# Antibody variants against a Legionella response regulator

The antibody Fv studied here covers a mostly helical surface of a response regulator transcription factor from Legionella. This surface combines hydrophobic side chains with acidic and polar neighbours, and includes part of an adjacent loop.

Target sequence: MKKIKLYIVDDNEAICDALFLLLNSVYKDQLELKIFNHPAHFLQQYSPEWDGCLIVDMNIPSMSGLELVQEIKSNPCKLKIFMMSGSAKESIINTQLNYGIDEFIEKPFKTDLFLEKITNLI

Starting design: VH: EVQLVQSGAEVKKPGSSVKVSCKASGGSLSDAILSWVRQAPGQGLEWMGVIALILDFTNYAQKFQGRVTITADESTSTAYMELSSLRSEDTAVYYCARKGKNSLSVSALGYWGQGTLVTVSS VL: NFMLTQPHSVSESPGKTVTISCTRSSGSSGPLVVQWYQQRPGSAPTTVIYDTSNRASGVPDRFSGSIDSSSNSASLTISGLKTEDEADYYCQSHDISTQSIVFGGGTKLTVL

Backbone model:
Amino acid sequence: MKKIKLYIVDDNEAICDALFLLLNSVYKDQLELKIFNHPAHFLQQYSPEWDGCLIVDMNIPSMSGLELVQEIKSNPCKLKIFMMSGSAKESIINTQLNYGIDEFIEKPFKTDLFLEKITNLI
Amino acid sequence: EVQLVQSGAEVKKPGSSVKVSCKASGGSLSDAILSWVRQAPGQGLEWMGVIALILDFTNYAQKFQGRVTITADESTSTAYMELSSLRSEDTAVYYCARKGKNSLSVSALGYWGQGTLVTVSS
Amino acid sequence: NFMLTQPHSVSESPGKTVTISCTRSSGSSGPLVVQWYQQRPGSAPTTVIYDTSNRASGVPDRFSGSIDSSSNSASLTISGLKTEDEADYYCQSHDISTQSIVFGGGTKLTVL
């Protein structure tokens, strides 16, 4: 089994810290995890060769998660996209039809459902 | 500025349990990463466990697994550490400590409670 | 968990510079990121350095932290020593494999 490559983009440091603890406790040494509190920092490092799963918050003040996904998908992209949002209804309608989002979860979420959705993408 | 205020000193008999409280003032615990650390007389610091309230995640040091329980009540902004099956070697000052806002490391303890002396004697 | 090893004690004269080492046990991988705490007798610990080299609020700039990747160690350096710097100093890091906090054994700093 290959390494599990996860990337998180969320300006909410508490969510990022909690996800760091959770994901490393579950996937342990199989996990390669990169966390970005700002979309610009993610874009600065991003390469089209990156594979794995991008977990991105929809509502980031400087650049929304949808705008980030549009930016990286302007060229061929190997990442699976897992969007987090505070509004599931609006996000489902707009994102699944238009932006190539592979999975979605509404905040607040249960960790077992979150992990189940991650497992289905990897 | 967040302050952590702990419950008062306790004297316990071997075999009993103790529950120490840690109340945050001037802020909410909802986004906190909070650890419990103890220090036996004349000894160093020993980590016991962590809670990340935003995901209801807990993790305990192996030494205390099965004897320690860390919980929180968001409505009162109070975290709790309960240690069961007390022994004389559990005599220590127990500290709660919260991750600082500006730190990148999830384990960087920025704010410390004043400590709670728990004495276990017959 | 990996271990963090500190000298049991260090001493130096007022006005001089002291360095306290913190060495992570061999066999550990990944970047070493260290916090430093100061504890005066009878008091709770206070944070002096976080994320290896950042000073906590209110900490004088004569306190500095660094890492030496080749020796798998971190250092707390205190220049211009003052008698008020007498305390126990603990390094601390995160063991990702167990999601545990690891403390060093502590170093007693004496200012003679």
């Amino acid at each position: 089994m290959k390494k599990i490559k996860l990337y998180i983009v969320d300006d909410n440091e508490a969510i990022c810290d909690a996800l760091f603890l959770l994901l490393n406790s579950v996937y342990k040494d199989q996990l390669e995890l990169k966390i970005f509190n700002h979309p610009a920092h993610f874009l600065q490092q991003y390469s089209p060769e990156w594979d794995g799963c991008l977990i991105v918050d929809m509502n980031i003040p400087s650049m929304s998660g949808l705008e980030l996904v549009q930016e990286i998908k302007s060229n061929p992209c190997k990442l699976k996209i897992f969007m987090m949002s505070g509004s599931a209804k609006e996000s489902i309608i707009n994102t699944q039809l238009n932006y190539g989002i592979d999975e979605f979860i509404e905040k607040p979420f249960k960790t077992d459902l979150f992990l189940e959705k991650i497992t289905n993408l990897i | 500025e967040v302050q952590l205020v702990q419950s008062g000193a306790e004297v316990k008999k071997p075999g009993s349990s103790v529950k120490v409280s840690c109340k945050a003032s001037g802020g909410s615990l909802s986004d906190a990463i909070l650890s419990w650390v103890r220090q036996a007389p004349g000894q160093g610091l020993e980590w016991m466990g962590v809670i990340a309230l935003i995901l209801d995640f807990t993790n305990y040091a192996q030494k205390f697994q099965g004897r320690v329980t860390i919980t929180a009540d968001e409505s009162t902004s109070t975290a709790y550490m309960e240690l069961s099956s007390l022994r004389s070697e559990d005599t220590a000052v127990y500290y709660c400590a919260r991750k600082g806002k500006n730190s990148l490391s999830v384990s960087a303890l920025g704010y410390w409670g004043q400590g709670t002396l728990v004495t276990v004697s017959s | 968990n990996f271990m963090l090893t500190q000298p049991h004690s260090v001493s130096e004269s007022p006005g001089k510079t002291v360095t306290i080492s913190c060495t992570r046990s061999s066999g550990s991988s990944g970047p070493l990121v260290v916090q430093w705490y100061q504890q005066r007798p009878g008091s709770a610990p206070t944070t002096v350095i976080y994320d290896t080299s950042n000073r906590a609020s209110g900490v004088p700039d004569r306190f500095s932290g660094s890492i030496d990747s080749s020796s798998n160690s971190a250092s707390l350096t205190i220049s211009g020593l003052k008698t008020e710097d007498e305390a126990d100093y603990y390094c601390q890091s995160h063991d990702i494999s167990t999601q545990s906090i690891v403390f060093g054994g502590g170093t007693k700093l004496t200012v003679l």

Every structure and binding outcome described here comes from computational prediction, not measurement. Residues are numbered sequentially along each chain, without an antibody numbering scheme. Each candidate is made from, and compared with, the working design, meaning the best so far.

## Heavy-chain Leu104Ile

Heavy-chain Leu104Ile, in CDR-H3, leaves the modelled interface about the same. Neither leucine nor its isomer touches the target consistently, so moving the side chain's branch point probably matters little. Leucine stays.

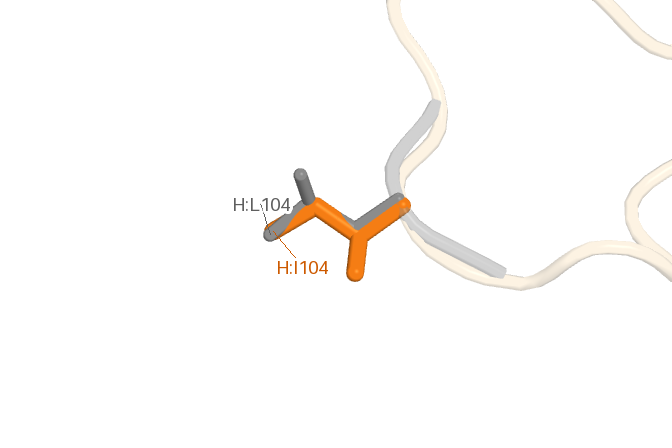
Heavy-chain Leu104Ile is shown with the old side chain gray and the new one orange; target residues, blue in close-ups, are too distant to appear here. Each close-up shows one of several predicted models, with close polar atoms joined by dashes; the text follows the consensus of the predictions, so the two can differ.

## Heavy-chain Leu55Gly

With heavy-chain Leu55Gly, in CDR-H2, the modelled interface deteriorates sharply. Leucine rests against target Ala18, Leu19 and Phe109, whereas the glycine candidate cannot be placed reliably on the target. Removing the side chain probably leaves this hydrophobic patch uncovered and may loosen the antibody loop. The replacement is dropped.

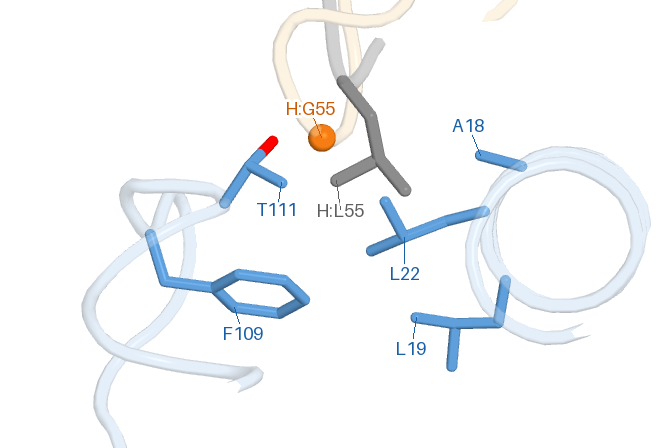
Heavy-chain Leu55Gly is shown with target Ala18, Leu19, Leu22, Phe109 and Thr111.

## Heavy-chain Asn102Gly

Heavy-chain Asn102Gly, in CDR-H3, is expected to help binding. Asparagine has no lasting contact with the target, but the glycine backbone forms a hydrogen bond to target Glu13. Heavy-chain Lys99 also gains a salt bridge to that glutamate. Glycine's conformational freedom may let the loop settle against this acidic spot. This candidate becomes the working design.

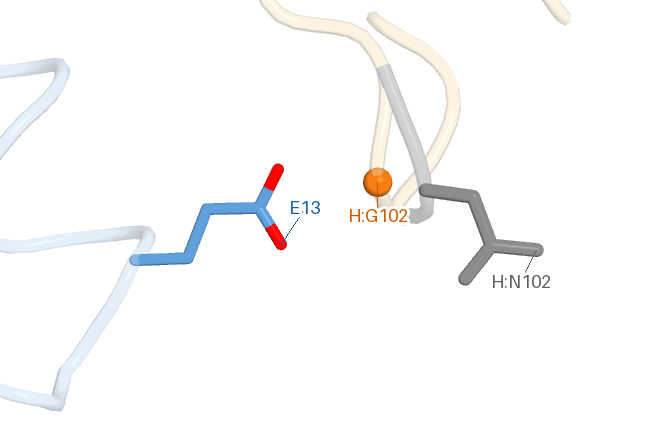
Heavy-chain Asn102Gly appears beside target Glu13.

## Light-chain Ile101Phe

The modelled interface improves with light-chain Ile101Phe, in CDR-L3. Isoleucine makes no consistent contact, while the longer phenylalanine reaches target Leu21. Meanwhile, light-chain Gln99 loses its packing against Leu21 and its hydrogen bonds to the backbone of target Phe20 and Leu21. Covering the leucine with an aromatic ring apparently outweighs those losses, and the replacement is carried forward.

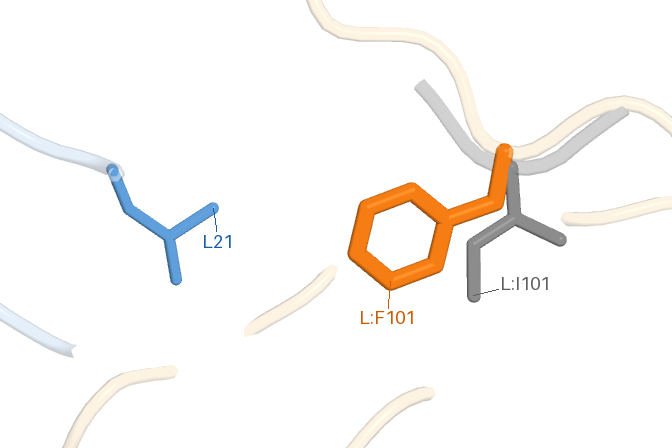
Light-chain Ile101Phe is drawn with target Leu21.

## Heavy-chain Ile33Trp and light-chain His94Phe

Together, heavy-chain Ile33Trp in CDR-H1 and light-chain His94Phe in CDR-L3 are expected to hurt binding severely. Beforehand, the isoleucine lies against target Asp17 and Leu21, and the histidine grazes target Phe20 and Leu21. Afterwards, the prediction finds no dependable arrangement of the complex. Tryptophan may be too bulky here, but neither replacement is tested alone, so the cause is uncertain. Neither is kept.

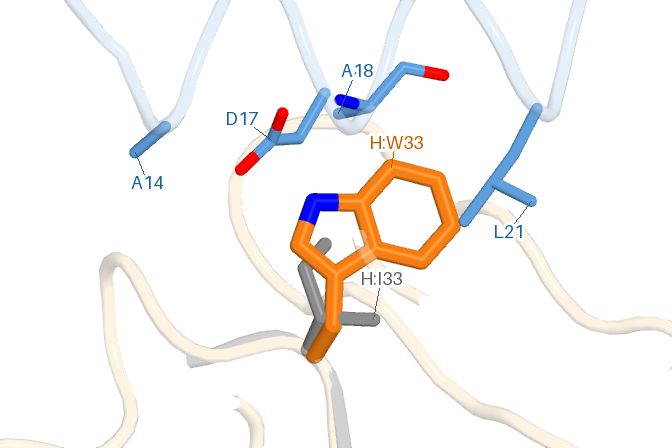
Heavy-chain Ile33Trp is laid onto the earlier design's pose, with target Ala14, Asp17, Ala18 and Leu21.

## Heavy-chain Asp31Thr and Leu55Phe

When heavy-chain Asp31Thr in CDR-H1 accompanies Leu55Phe in CDR-H2, the modelled interface deteriorates greatly. Threonine sits against target Ala14, which aspartate only brushes. In the working design, heavy-chain Leu55 contacts target Ala18, Leu19, Phe109 and Thr111. Phenylalanine extends that patch to target Leu22 and trades packing against Thr111 for a backbone hydrogen bond. Heavy-chain Ile54 also picks up target Ala18.

These added contacts do not explain the result. The ring might strain the fit, but its effect cannot be separated from the threonine's. Both replacements are set aside.

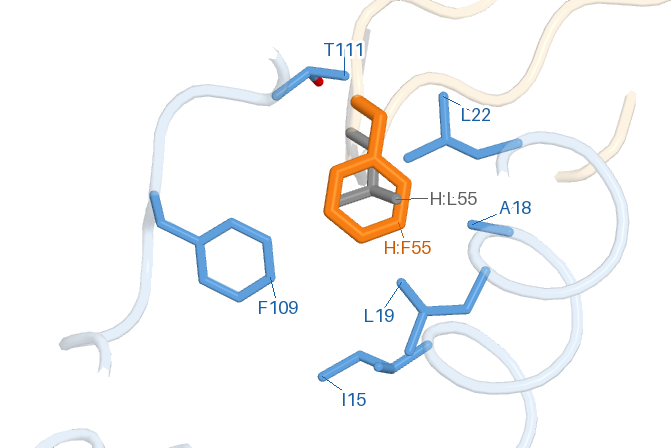
Heavy-chain Leu55Phe appears among target Ile15, Ala18, Leu19, Leu22, Phe109 and Thr111.

## Light-chain Gln99Lys

Light-chain Gln99Lys, in CDR-L3, is expected to hurt binding badly. Glutamine lies against target Asn24 and Ser25. Lysine keeps only the serine contact and brings its positive charge near target Lys28, making repulsion a likely cause. The working design retains glutamine.

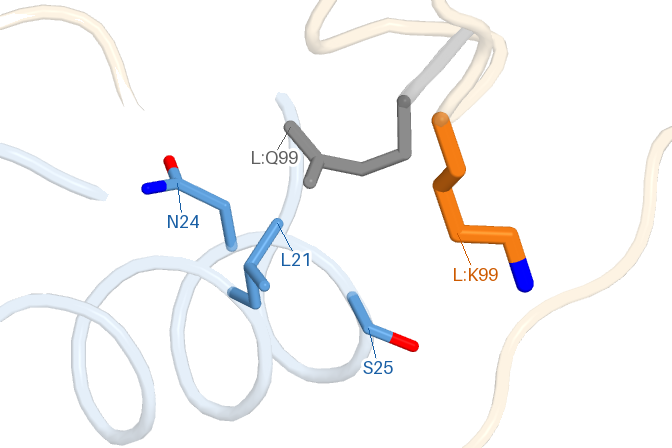
Light-chain Gln99Lys is shown with target Leu21, Asn24 and Ser25.

## Light-chain Gln99Asn

With light-chain Gln99Asn, the modelled interface holds roughly level. Glutamine's packing against target Asn24 and Ser25 gives way to hydrogen bonds with Ser25 and the backbone of target Leu21. The trade seems even, suggesting that either neutral amide suits this polar edge. The replacement is not adopted.

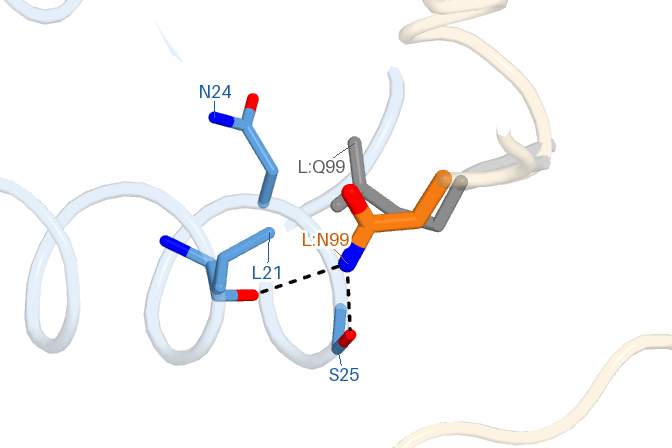
Light-chain Gln99Asn is drawn beside target Leu21, Asn24 and Ser25.

## Heavy-chain Ser103His

Heavy-chain Ser103His, in CDR-H3, is expected to make little difference. Serine and histidine both just skim target Glu13, so the larger ring apparently finds room without gaining a useful interaction. Serine remains.

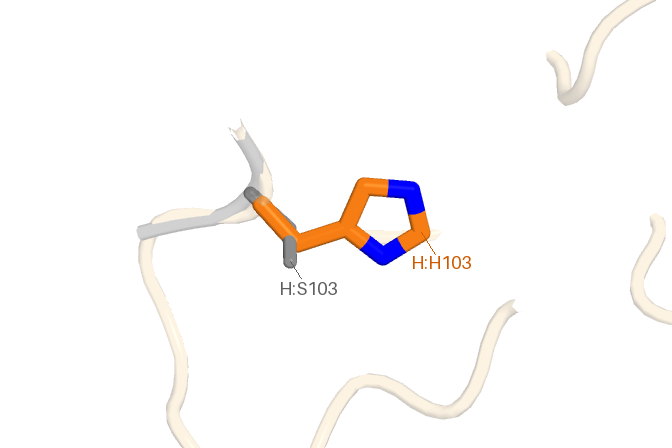
Heavy-chain Ser103His is shown with no target residue near enough to draw.

## Heavy-chain Lys101Arg and Leu104Asp

Pairing heavy-chain Lys101Arg with Leu104Asp, both in CDR-H3, leaves the modelled interface essentially unchanged. Arginine preserves the positive charge and, like lysine, only grazes target Glu13. Aspartate, like the leucine it replaces, has no persistent target partner. Both positions seem peripheral, and the working design stands.

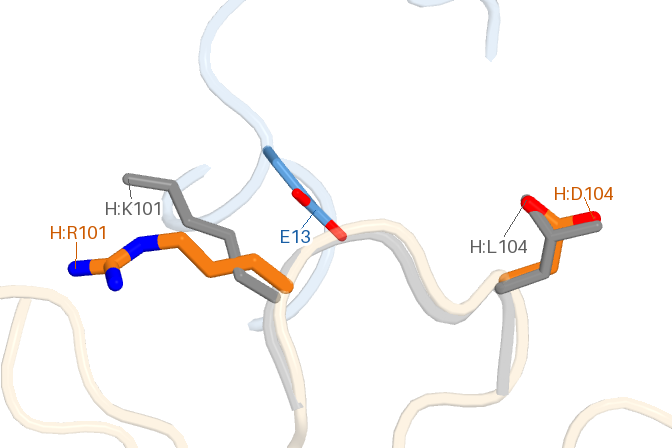
Heavy-chain Lys101Arg and Leu104Asp appear with target Glu13.

## Heavy-chain Lys99Asn

After heavy-chain Lys99Asn, in CDR-H3, the modelled interface deteriorates. Lysine forms salt bridges with target Glu13 and Asp17 and lies along the latter, whereas the shorter, neutral asparagine scarcely reaches Asp17. The hydrogen bond from heavy-chain Gly102 to Glu13 disappears too. A long, positive side chain probably helps hold the loop at this acidic patch, and lysine is retained.

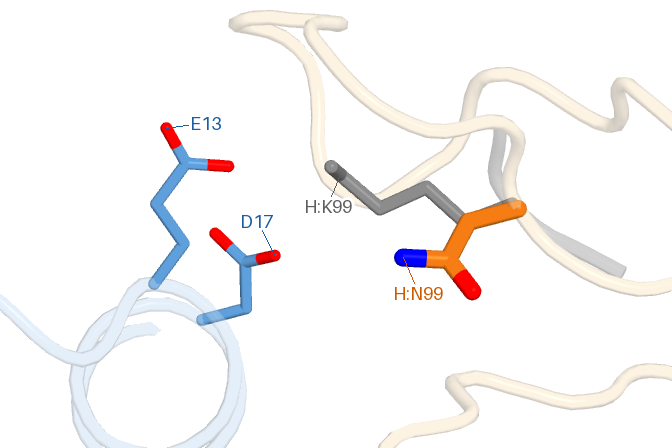
Heavy-chain Lys99Asn is shown with target Glu13 and Asp17.

## Heavy-chain Val106Tyr

Heavy-chain Val106Tyr, in CDR-H3, makes the modelled interface deteriorate steeply. Valine fits against target Asp17, Phe20 and Leu21. Tyrosine loses the Leu21 contact, and heavy-chain Lys99 loses its salt bridge to target Glu13, although heavy-chain Asp31 gains packing against target Ala14. The large ring may shift the loop out of position. Valine stays.

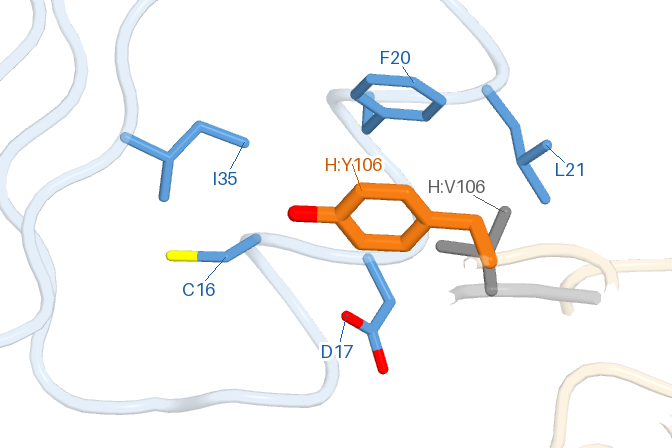
Heavy-chain Val106Tyr is drawn among target Cys16, Asp17, Phe20, Leu21 and Ile35.

## Heavy-chain Phe57Met

Heavy-chain Phe57Met, in CDR-H2, is expected to hurt binding. Phenylalanine spans target Leu21, Leu22 and Ser25, while methionine reaches only the leucines. A broad, rigid ring probably covers this stretch of helix better than a flexible chain does. The candidate is dropped.

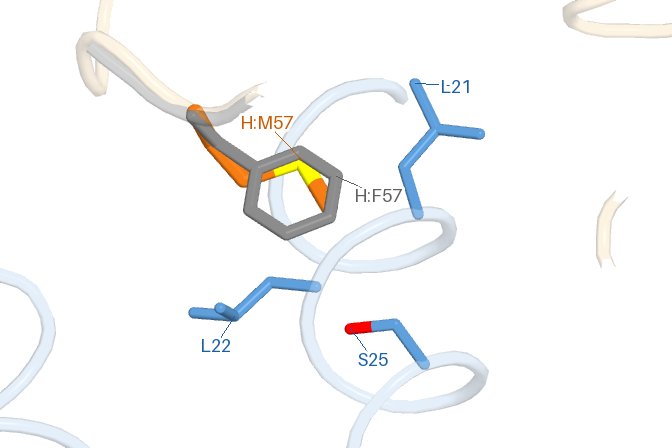
Heavy-chain Phe57Met appears beside target Leu21, Leu22 and Ser25.

## Heavy-chain Leu53Val and light-chain Gly30Asp

With heavy-chain Leu53Val in CDR-H2 and light-chain Gly30Asp in CDR-L1, the modelled interface improves. Neither position holds a stable target contact before or after, so the contacts offer no explanation. An indirect effect on loop shape is possible, but neither replacement can be credited individually. Both enter the working design.

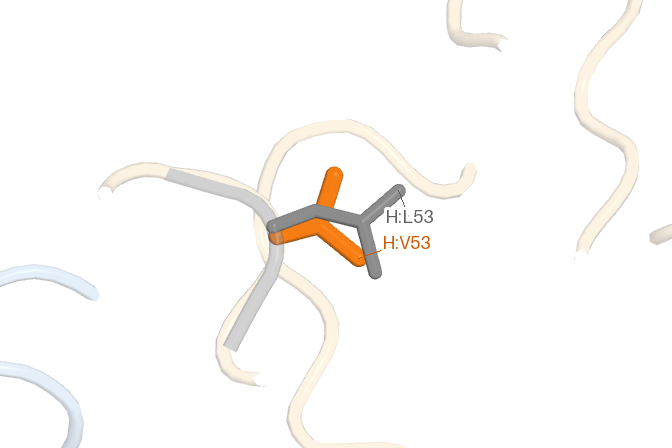
Heavy-chain Leu53Val is shown without target residues, none being close enough to draw.

## The resulting design

The best design overall carries heavy-chain Leu53Val and Asn102Gly with light-chain Gly30Asp and Ile101Phe. Its modelled interface is greatly improved over the start and is predicted with confidence.

Final design: VH: EVQLVQSGAEVKKPGSSVKVSCKASGGSLSDAILSWVRQAPGQGLEWMGVIAVILDFTNYAQKFQGRVTITADESTSTAYMELSSLRSEDTAVYYCARKGKGSLSVSALGYWGQGTLVTVSS VL: NFMLTQPHSVSESPGKTVTISCTRSSGSSDPLVVQWYQQRPGSAPTTVIYDTSNRASGVPDRFSGSIDSSSNSASLTISGLKTEDEADYYCQSHDISTQSFVFGGGTKLTVL

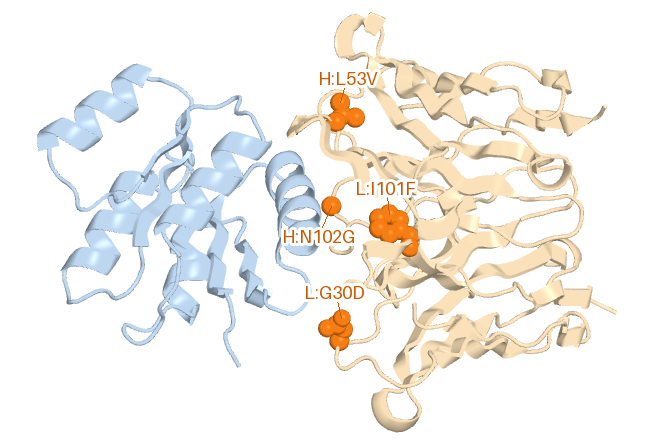
The whole final complex shows the target in pale blue, the antibody in pale orange, and side chains that differ from the start as orange spheres.

## What this target wants from a binder

The predictions favor closely fitted hydrophobic side chains over the target's helical face. On the heavy chain, these are leucine at 55 against target Ala18, Leu19 and Phe109, phenylalanine at 57 across target Leu21, Leu22 and Ser25, and compact valine at 106 beside target Phe20 and Leu21. Heavy-chain Ile33, Ala52 and Ile54 and light-chain Ile96 complete the cover, though none is varied alone. Phenylalanine is also favored at light-chain 101, although it is not among the final model's main contacts.

At target Glu13 and Asp17, the models prefer the long, positive heavy-chain Lys99, with heavy-chain Gly102 supplying a backbone hydrogen bond to the glutamate. Near target Asn24 and Ser25, they prefer a neutral amide at light-chain 99.

The predictions argue against placing lysine near target Lys28, stripping the side chain from heavy-chain 55, or putting a bulky ring at heavy-chain 106. Larger aromatics at heavy-chain 33 and 55 are also suspect, on the weaker evidence of paired replacements. Heavy-chain 101, 103 and 104 tolerate the replacements tried, with no predicted gain.